# Substitutions in a minibinder for a GNAT family N-acetyltransferase

The target is a GNAT family N-acetyltransferase from Rhodanobacteraceae.

Target sequence: MTGPADKGLEAADRAGLEAAHVRLLAEARYRASIYLPVMEPGVLDSDAALAELRRLATSGRHARIRILTHDANRAHREGHRLLALVQRLPTAVAIRVPTDETHLHYPSAFTTADDAGAYLFRPVFSRFEAEGSLDAPGQTSRLLAYFDEVWERSEAAWEIRPLGI

Starting binder sequence: SKAEAMAEMEREVERIMKMPEEEQEEALRELAKKFKPLGIKLSDIGFAILRYRERERRERRRR

Predicted starting complex, target first:
Amino acid sequence: MTGPADKGLEAADRAGLEAAHVRLLAEARYRASIYLPVMEPGVLDSDAALAELRRLATSGRHARIRILTHDANRAHREGHRLLALVQRLPTAVAIRVPTDETHLHYPSAFTTADDAGAYLFRPVFSRFEAEGSLDAPGQTSRLLAYFDEVWERSEAAWEIRPLGI
Amino acid sequence: SKAEAMAEMEREVERIMKMPEEEQEEALRELAKKFKPLGIKLSDIGFAILRYRERERRERRRR
């Protein structure tokens, strides 16, 4: 089952978007980079998605999940389930908020898996439409380059602290 | 050709990004519908937006 259709990711509704994320994350071997300007309900908060992220976060000493969001207070107030991973597994899962005003206006969301692997992209004009690929190293690398740029000018979301501290 | 479609899509993205922010979402949605039959993916539009924003950021820093 390795044809071009097996490598493509598409979503047209909330359930499809979550299924596409689960499929992307299942392929992740050591890194996931998640840019979610708004951590909204129904996105990356299903049991299946969290199970894949937990598997990745505990898969080895180099495993890294990085999350960028624009409003950590809102995510905390609304109880987004990704925050439990950040709080329980802080050595592998980190969340930051951009400090640069230009970055805080970035309008799209995306997730990449590994350095030269896979991506899922959701444009600003789509509630749940998304498009990506399990095998698109060039596109994945370009998205990751932007993620890294923003990450380096972002600060830890101290409102979301590890449990027991 | 696809190259010609990509170039036109990029020009349209530049035009849309100069519009009032509250009008951009619907304009981008219509652009996506227009170019989908020509093989233009959502990520291609996303990269055009990123390139526009990066160019604008660099111009601000030079002033």

All structures and changes in binding described here are computed predictions, not measurements.

## The middle of the binder's third helix

The first mutant carries G46R in helix 3, where the binder's Gly46 only grazes the target's Phe121. Predicted affinity is much lower than for the starting design, and the complex cannot be modelled with confidence. Glycine has no side chain, so the helix probably lies too close to the target here to admit arginine.

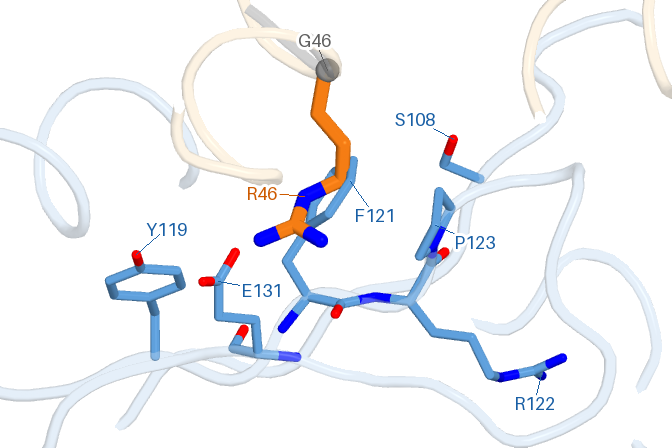
G46R overlaid on the earlier pose near the target's Phe121 and Pro123, with the old residue gray, the new one orange and target residues blue. Each close-up shows one of several predicted models, with close polar atoms joined by dashes; the text counts only contacts that most of the models share.

E54L replaces the binder's Glu54, which sits near a like charge, the target's Glu149. Predicted binding is essentially unchanged. Leucine removes the repulsion and packs on the target's Tyr146, but these contacts do not explain the lack of a gain. The starting design remains the best design so far.

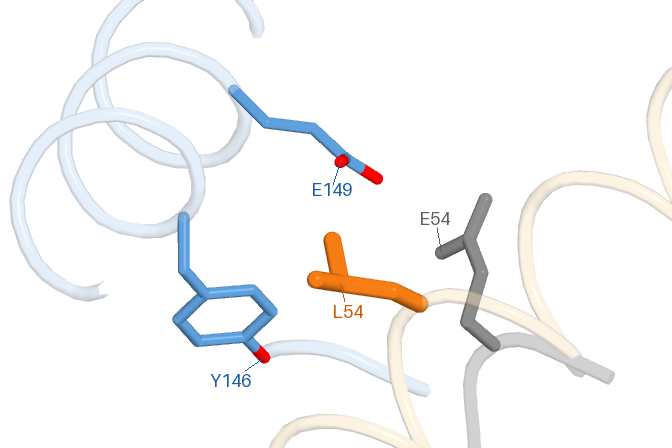
E54L beside the target's Tyr146 and Glu149.

The next mutant pairs F47D with L50I. The binder's Phe47 rests on Gln139, Arg142 and Leu143 of a target helix, and its Leu50 on the target's Tyr106 and Tyr146. This mutant is predicted to bind worse and has no reliable pose. Aspartate may cover that surface poorly, or isoleucine may branch too near the backbone to fit; the pair cannot tell us which.

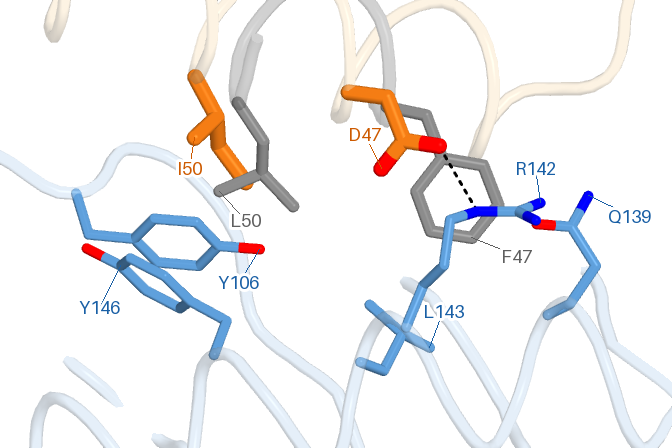
F47D and L50I with the target's Tyr106, Arg142, Leu143 and Tyr146.

L50M changes only the binder's leucine that lies against those tyrosines. Predicted affinity stays about the same, and the substitution is not kept. Met50 touches the same rings, suggesting that a flexible hydrophobic chain can stand in for leucine. Elsewhere, the binder's Lys36 gains a salt bridge to the target's Glu10 and other contacts come and go, without net benefit.

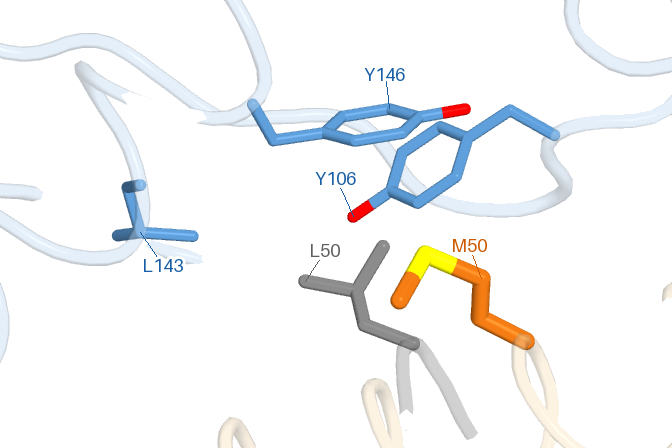
L50M near the target's Tyr106 and Tyr146.

L28I and G46Q come together, altering the helix 2 leucine that touches the target's Phe125 and the glycine beside the target's Phe121. Predicted binding is reduced, and the binder's placement is uncertain. Isoleucine may contribute, but the result agrees with G46R in suggesting little room at position 46.

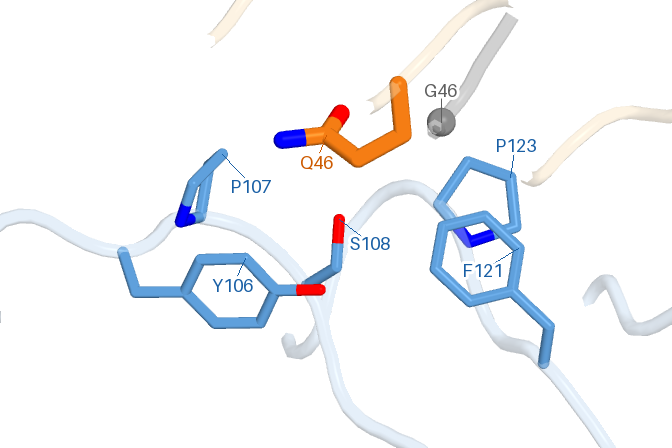
G46Q near the target's Pro107, Ser108 and Phe121.

## The target's loops around His105 and Phe125

Another mutant combines K41N and R53L. The binder's Lys41, in a loop, leans on the target's Glu131, while its Arg53 hydrogen-bonds to the backbone of the target's His105 and touches Pro107. Predicted binding hardly changes, and neither substitution is retained. Asn41 still meets Glu131, and Leu53 packs on the target's Tyr106, so hydrophobic contact may be compensating for the lost hydrogen bond.

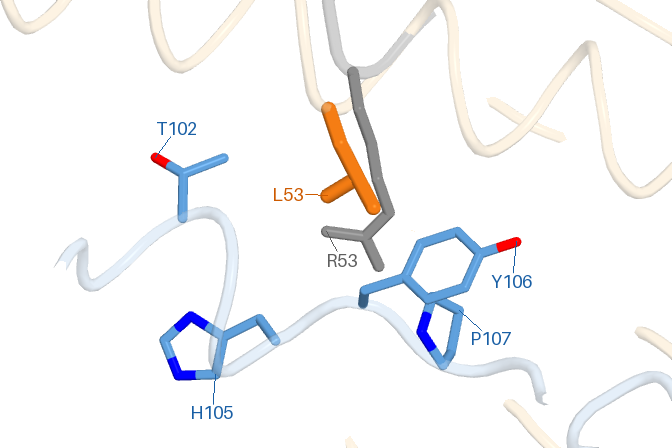
R53L with the target's His105, Tyr106 and Pro107.

R29S and F47K replace the binder's Arg29, which hydrogen-bonds to the backbone of the target's Phe125, and Phe47, which lies on the target helix. The mutant is a poorer predicted binder, with no trustworthy pose. The lost hydrogen bond could matter, as could putting a positive lysine near the target's Arg142 in place of an aromatic ring.

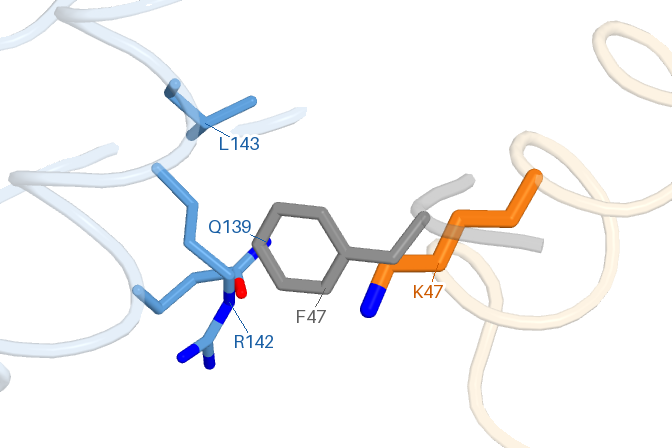
F47K beside the target's Gln139, Arg142 and Leu143.

The following mutant joins E25S to R53M. The binder's Glu25 touches the target's Phe125 from helix 2, and Arg53 lies against the target's His105 and Pro107. Predicted affinity is much higher, and this becomes the best design so far.

Ser25 hydrogen-bonds to the target's Ser126, and Met53 reaches the target's Thr102, Tyr106 and Tyr146. The binder also gives up several contacts with Phe125, while its Met17 meets the target's Pro107 and its Glu21 hydrogen-bonds to His105. Methionine's longer, unbranched chain may fill this site better than leucine did, but the gain cannot be assigned to either substitution alone.

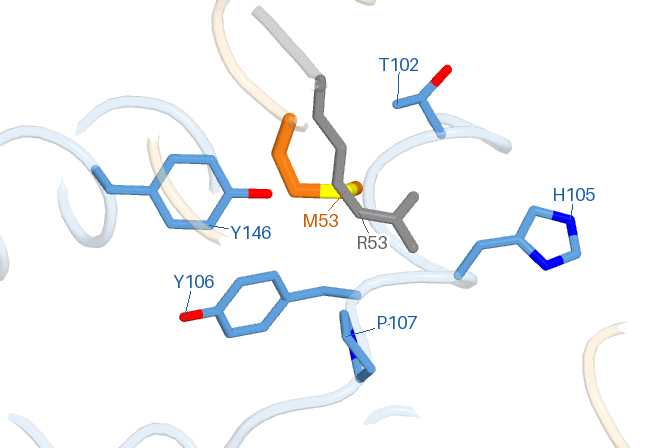
R53M among the target's Thr102, His105, Tyr106 and Tyr146.

## Along the length of helix 3

On this new background, L50S and R57P alter the binder's Leu50, now against the target's Tyr106, Arg142 and Tyr146, and Arg57, which forms a salt bridge with the target's Glu149. Predicted binding is sharply reduced. Ser50 hydrogen-bonds to Tyr106, Pro57 touches the target's Thr102, and the binder shifts back toward Phe125. Likely costs include lost hydrophobic bulk, the lost salt bridge and proline's tendency to disrupt a helix.

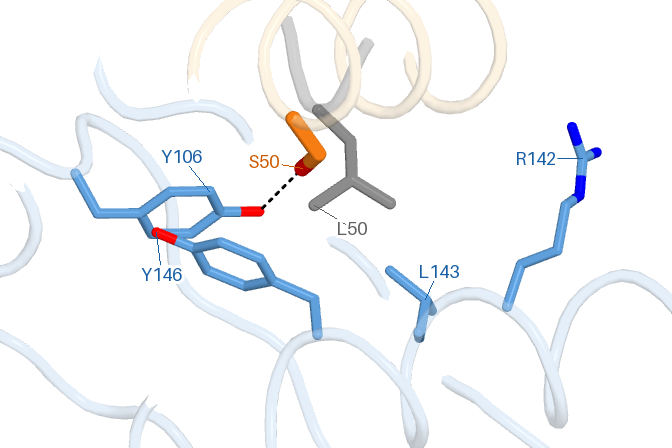
L50S with the target's Tyr106, Arg142 and Tyr146.

I49F enlarges the binder's Ile49, which packs on the target's Pro107 and Pro123. The mutant is predicted to bind far worse than the best design so far. Phe49 touches Tyr106 and Pro107 but leaves Pro123, and the binder's Met17 and Ser25 lose their target contacts. The rigid ring is probably too bulky for the space between the prolines.

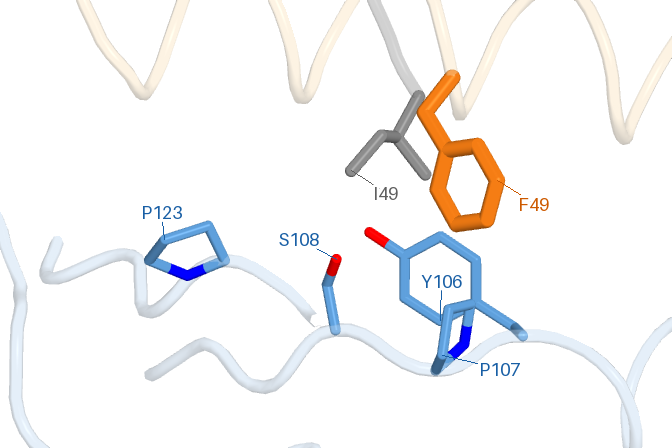
I49F near the target's Tyr106, Pro107 and Pro123.

L42W and S43Y sit at the start of helix 3. The binder's Leu42 packs on the target's Pro123, Glu129, Ala130 and Glu131, and both Leu42 and Ser43 hydrogen-bond to Glu131. Predicted affinity is much lower. Trp42 keeps leucine's contacts, while Tyr43 trades its hydrogen bonds for packing on the target's Tyr119 and Gln139. The binder's Phe47 loses its contacts with Tyr119 and Phe121, suggesting that one or both new rings crowd the site.

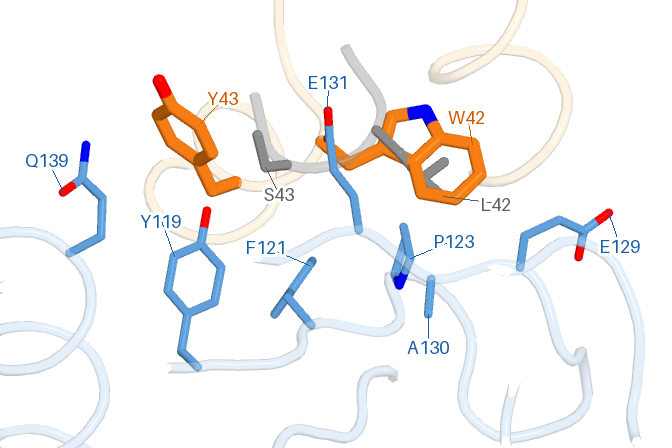
L42W and S43Y with the target's Tyr119, Pro123, Glu131 and Gln139.

Near the binder's C terminus, R60Y replaces an arginine that forms a salt bridge with the target's Asp100 and a hydrogen bond with Thr102. Predicted binding is reduced. Tyr60 finds no lasting partner and the pose shifts, so the arginine probably helps anchor this end of the helix.

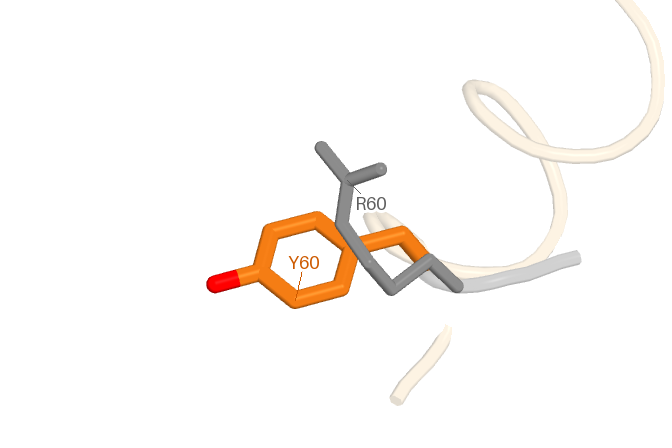
R60Y with the old binder overlaid on the new pose, and no target residue near enough to draw.

## The target's strands around Tyr119 and Glu131

L42V and F47R change the binder's leucine against the target's Pro123 and Glu131, and its phenylalanine, which in the best design so far contacts the target's Tyr119, Phe121, Gln139, Arg142 and Leu143. This is a much poorer predicted binder, and no dependable pose emerges. Valine may underfill its site, and arginine would bring positive charge toward Arg142. Every mutant with a charge at position 47 has lost ground, though each carries a second substitution.

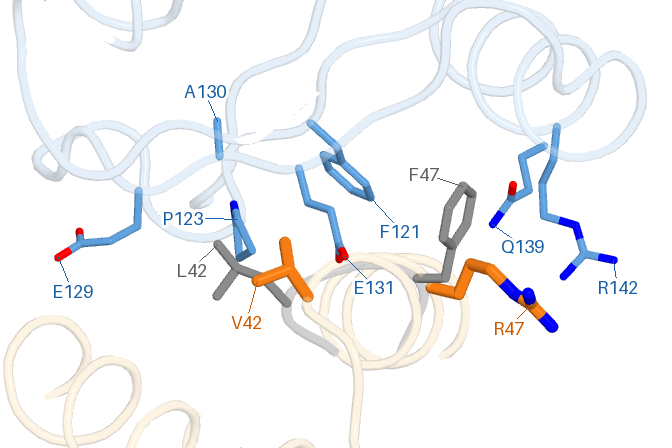
L42V and F47R overlaid on the earlier pose, near the target's Pro123, Glu131 and Arg142.

K36R is paired with L42Y. The binder's Lys36, in helix 2, has no persistent target contact, while Leu42 lies on the target's Pro123 and Glu129 through Glu131. Predicted binding is improved, making this the best design so far.

Arg36 forms a salt bridge with the target's Glu10, and Tyr42 preserves leucine's packing and backbone hydrogen bond. The binder's Arg29 also pairs with the target's Glu129, although Ser25 loses its hydrogen bond. Better charge pairing and a broader side chain at 42 are both plausible contributors.

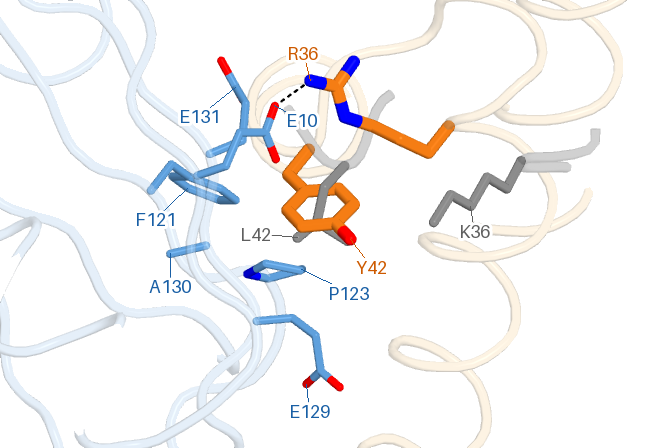
K36R and L42Y with the target's Glu10, Pro123, Glu129 and Glu131.

R36K and Y42K then put lysine at both binder positions, replacing the arginine paired with the target's Glu10 and the tyrosine lying on Pro123 and its neighbors. Predicted affinity is far lower, and the pose is uncertain. Lys36 was present in earlier well-placed designs, which makes Lys42 the likelier cause. Despite the nearby glutamates, this site appears to need hydrophobic packing more than positive charge.

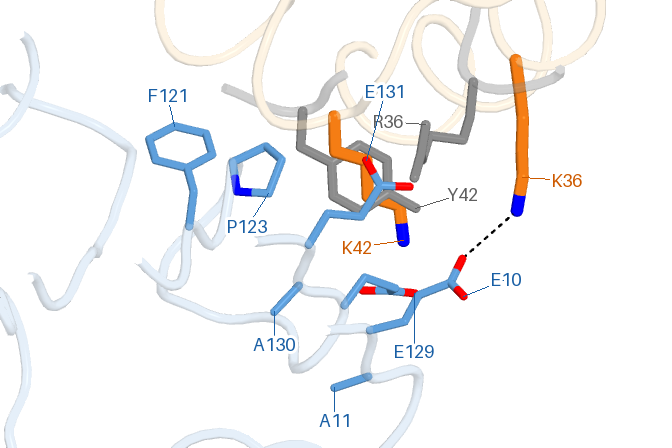
R36K and Y42K near the target's Glu10, Pro123, Glu129 and Glu131.

S43L replaces the binder's Ser43, which now hydrogen-bonds to the target's Tyr119, Glu131 and Gln139 and touches Phe121. The mutant is predicted to bind better, and the substitution is kept. Leu43 packs on the target's Tyr119, Phe121, Gln139 and Leu143, and the binder's Arg36 adds a salt bridge to Glu131. Filling this largely hydrophobic pocket apparently outweighs serine's hydrogen bonds, and leucine may fit where the bulkier tyrosine, tried alongside Trp42, did not.

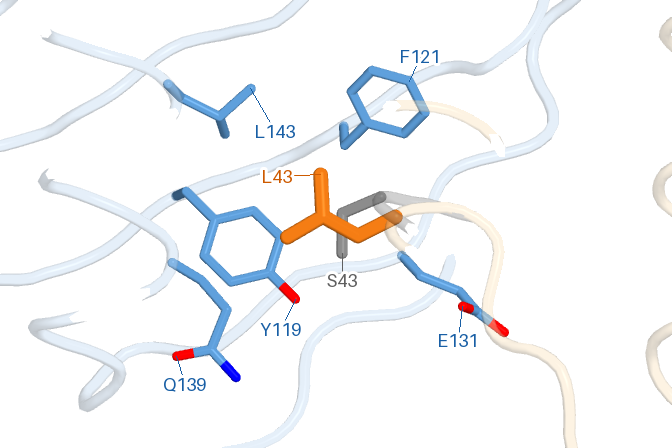
S43L among the target's Tyr119, Phe121, Gln139 and Leu143.

## The whole interface

The best design overall carries E25S, K36R, L42Y, S43L and R53M. Its interface is modelled with confidence, and its predicted affinity is much higher than that of the starting design.

Final binder sequence: SKAEAMAEMEREVERIMKMPEEEQSEALRELAKKFRPLGIKYLDIGFAILRYMERERRERRRR

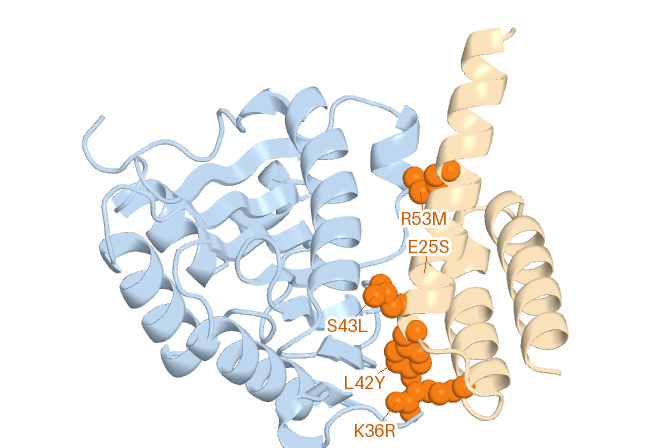
The final complex, with the target pale blue, the binder pale orange and side chains that differ from the start as orange spheres.

The predictions favor a hydrophobic face along the binder's helix 3. Tyr42 covers the target's Pro123 and the adjoining strand, Leu43 fills the pocket by Tyr119 and Phe121, and Phe47 rests on the helix bearing Leu143. Leucine or methionine at 50 meets the target's Tyr106 and Tyr146, with Met53 alongside. Of these binder residues, Tyr42 and Met53 are supported only in combination with Arg36 and Ser25, respectively.

Around that face, the modelled interface pairs binder arginines with target acids: Arg29 with Glu129, Arg36 with Glu10 and Glu131, Arg57 with Glu149, and Arg60 with Asp100.

The predictions argue most directly against arginine in place of the binder's Gly46, phenylalanine at 49 and tyrosine at 60. With less certainty, since these come from paired substitutions, they also disfavor glutamine at 46, charge at 42 or 47, large rings at both 42 and 43, and serine at 50 together with proline at 57. Overall, they favor hydrophobic side chains sized to each pocket, glycine where the helix runs close to the target, and positive charge toward the acidic rim.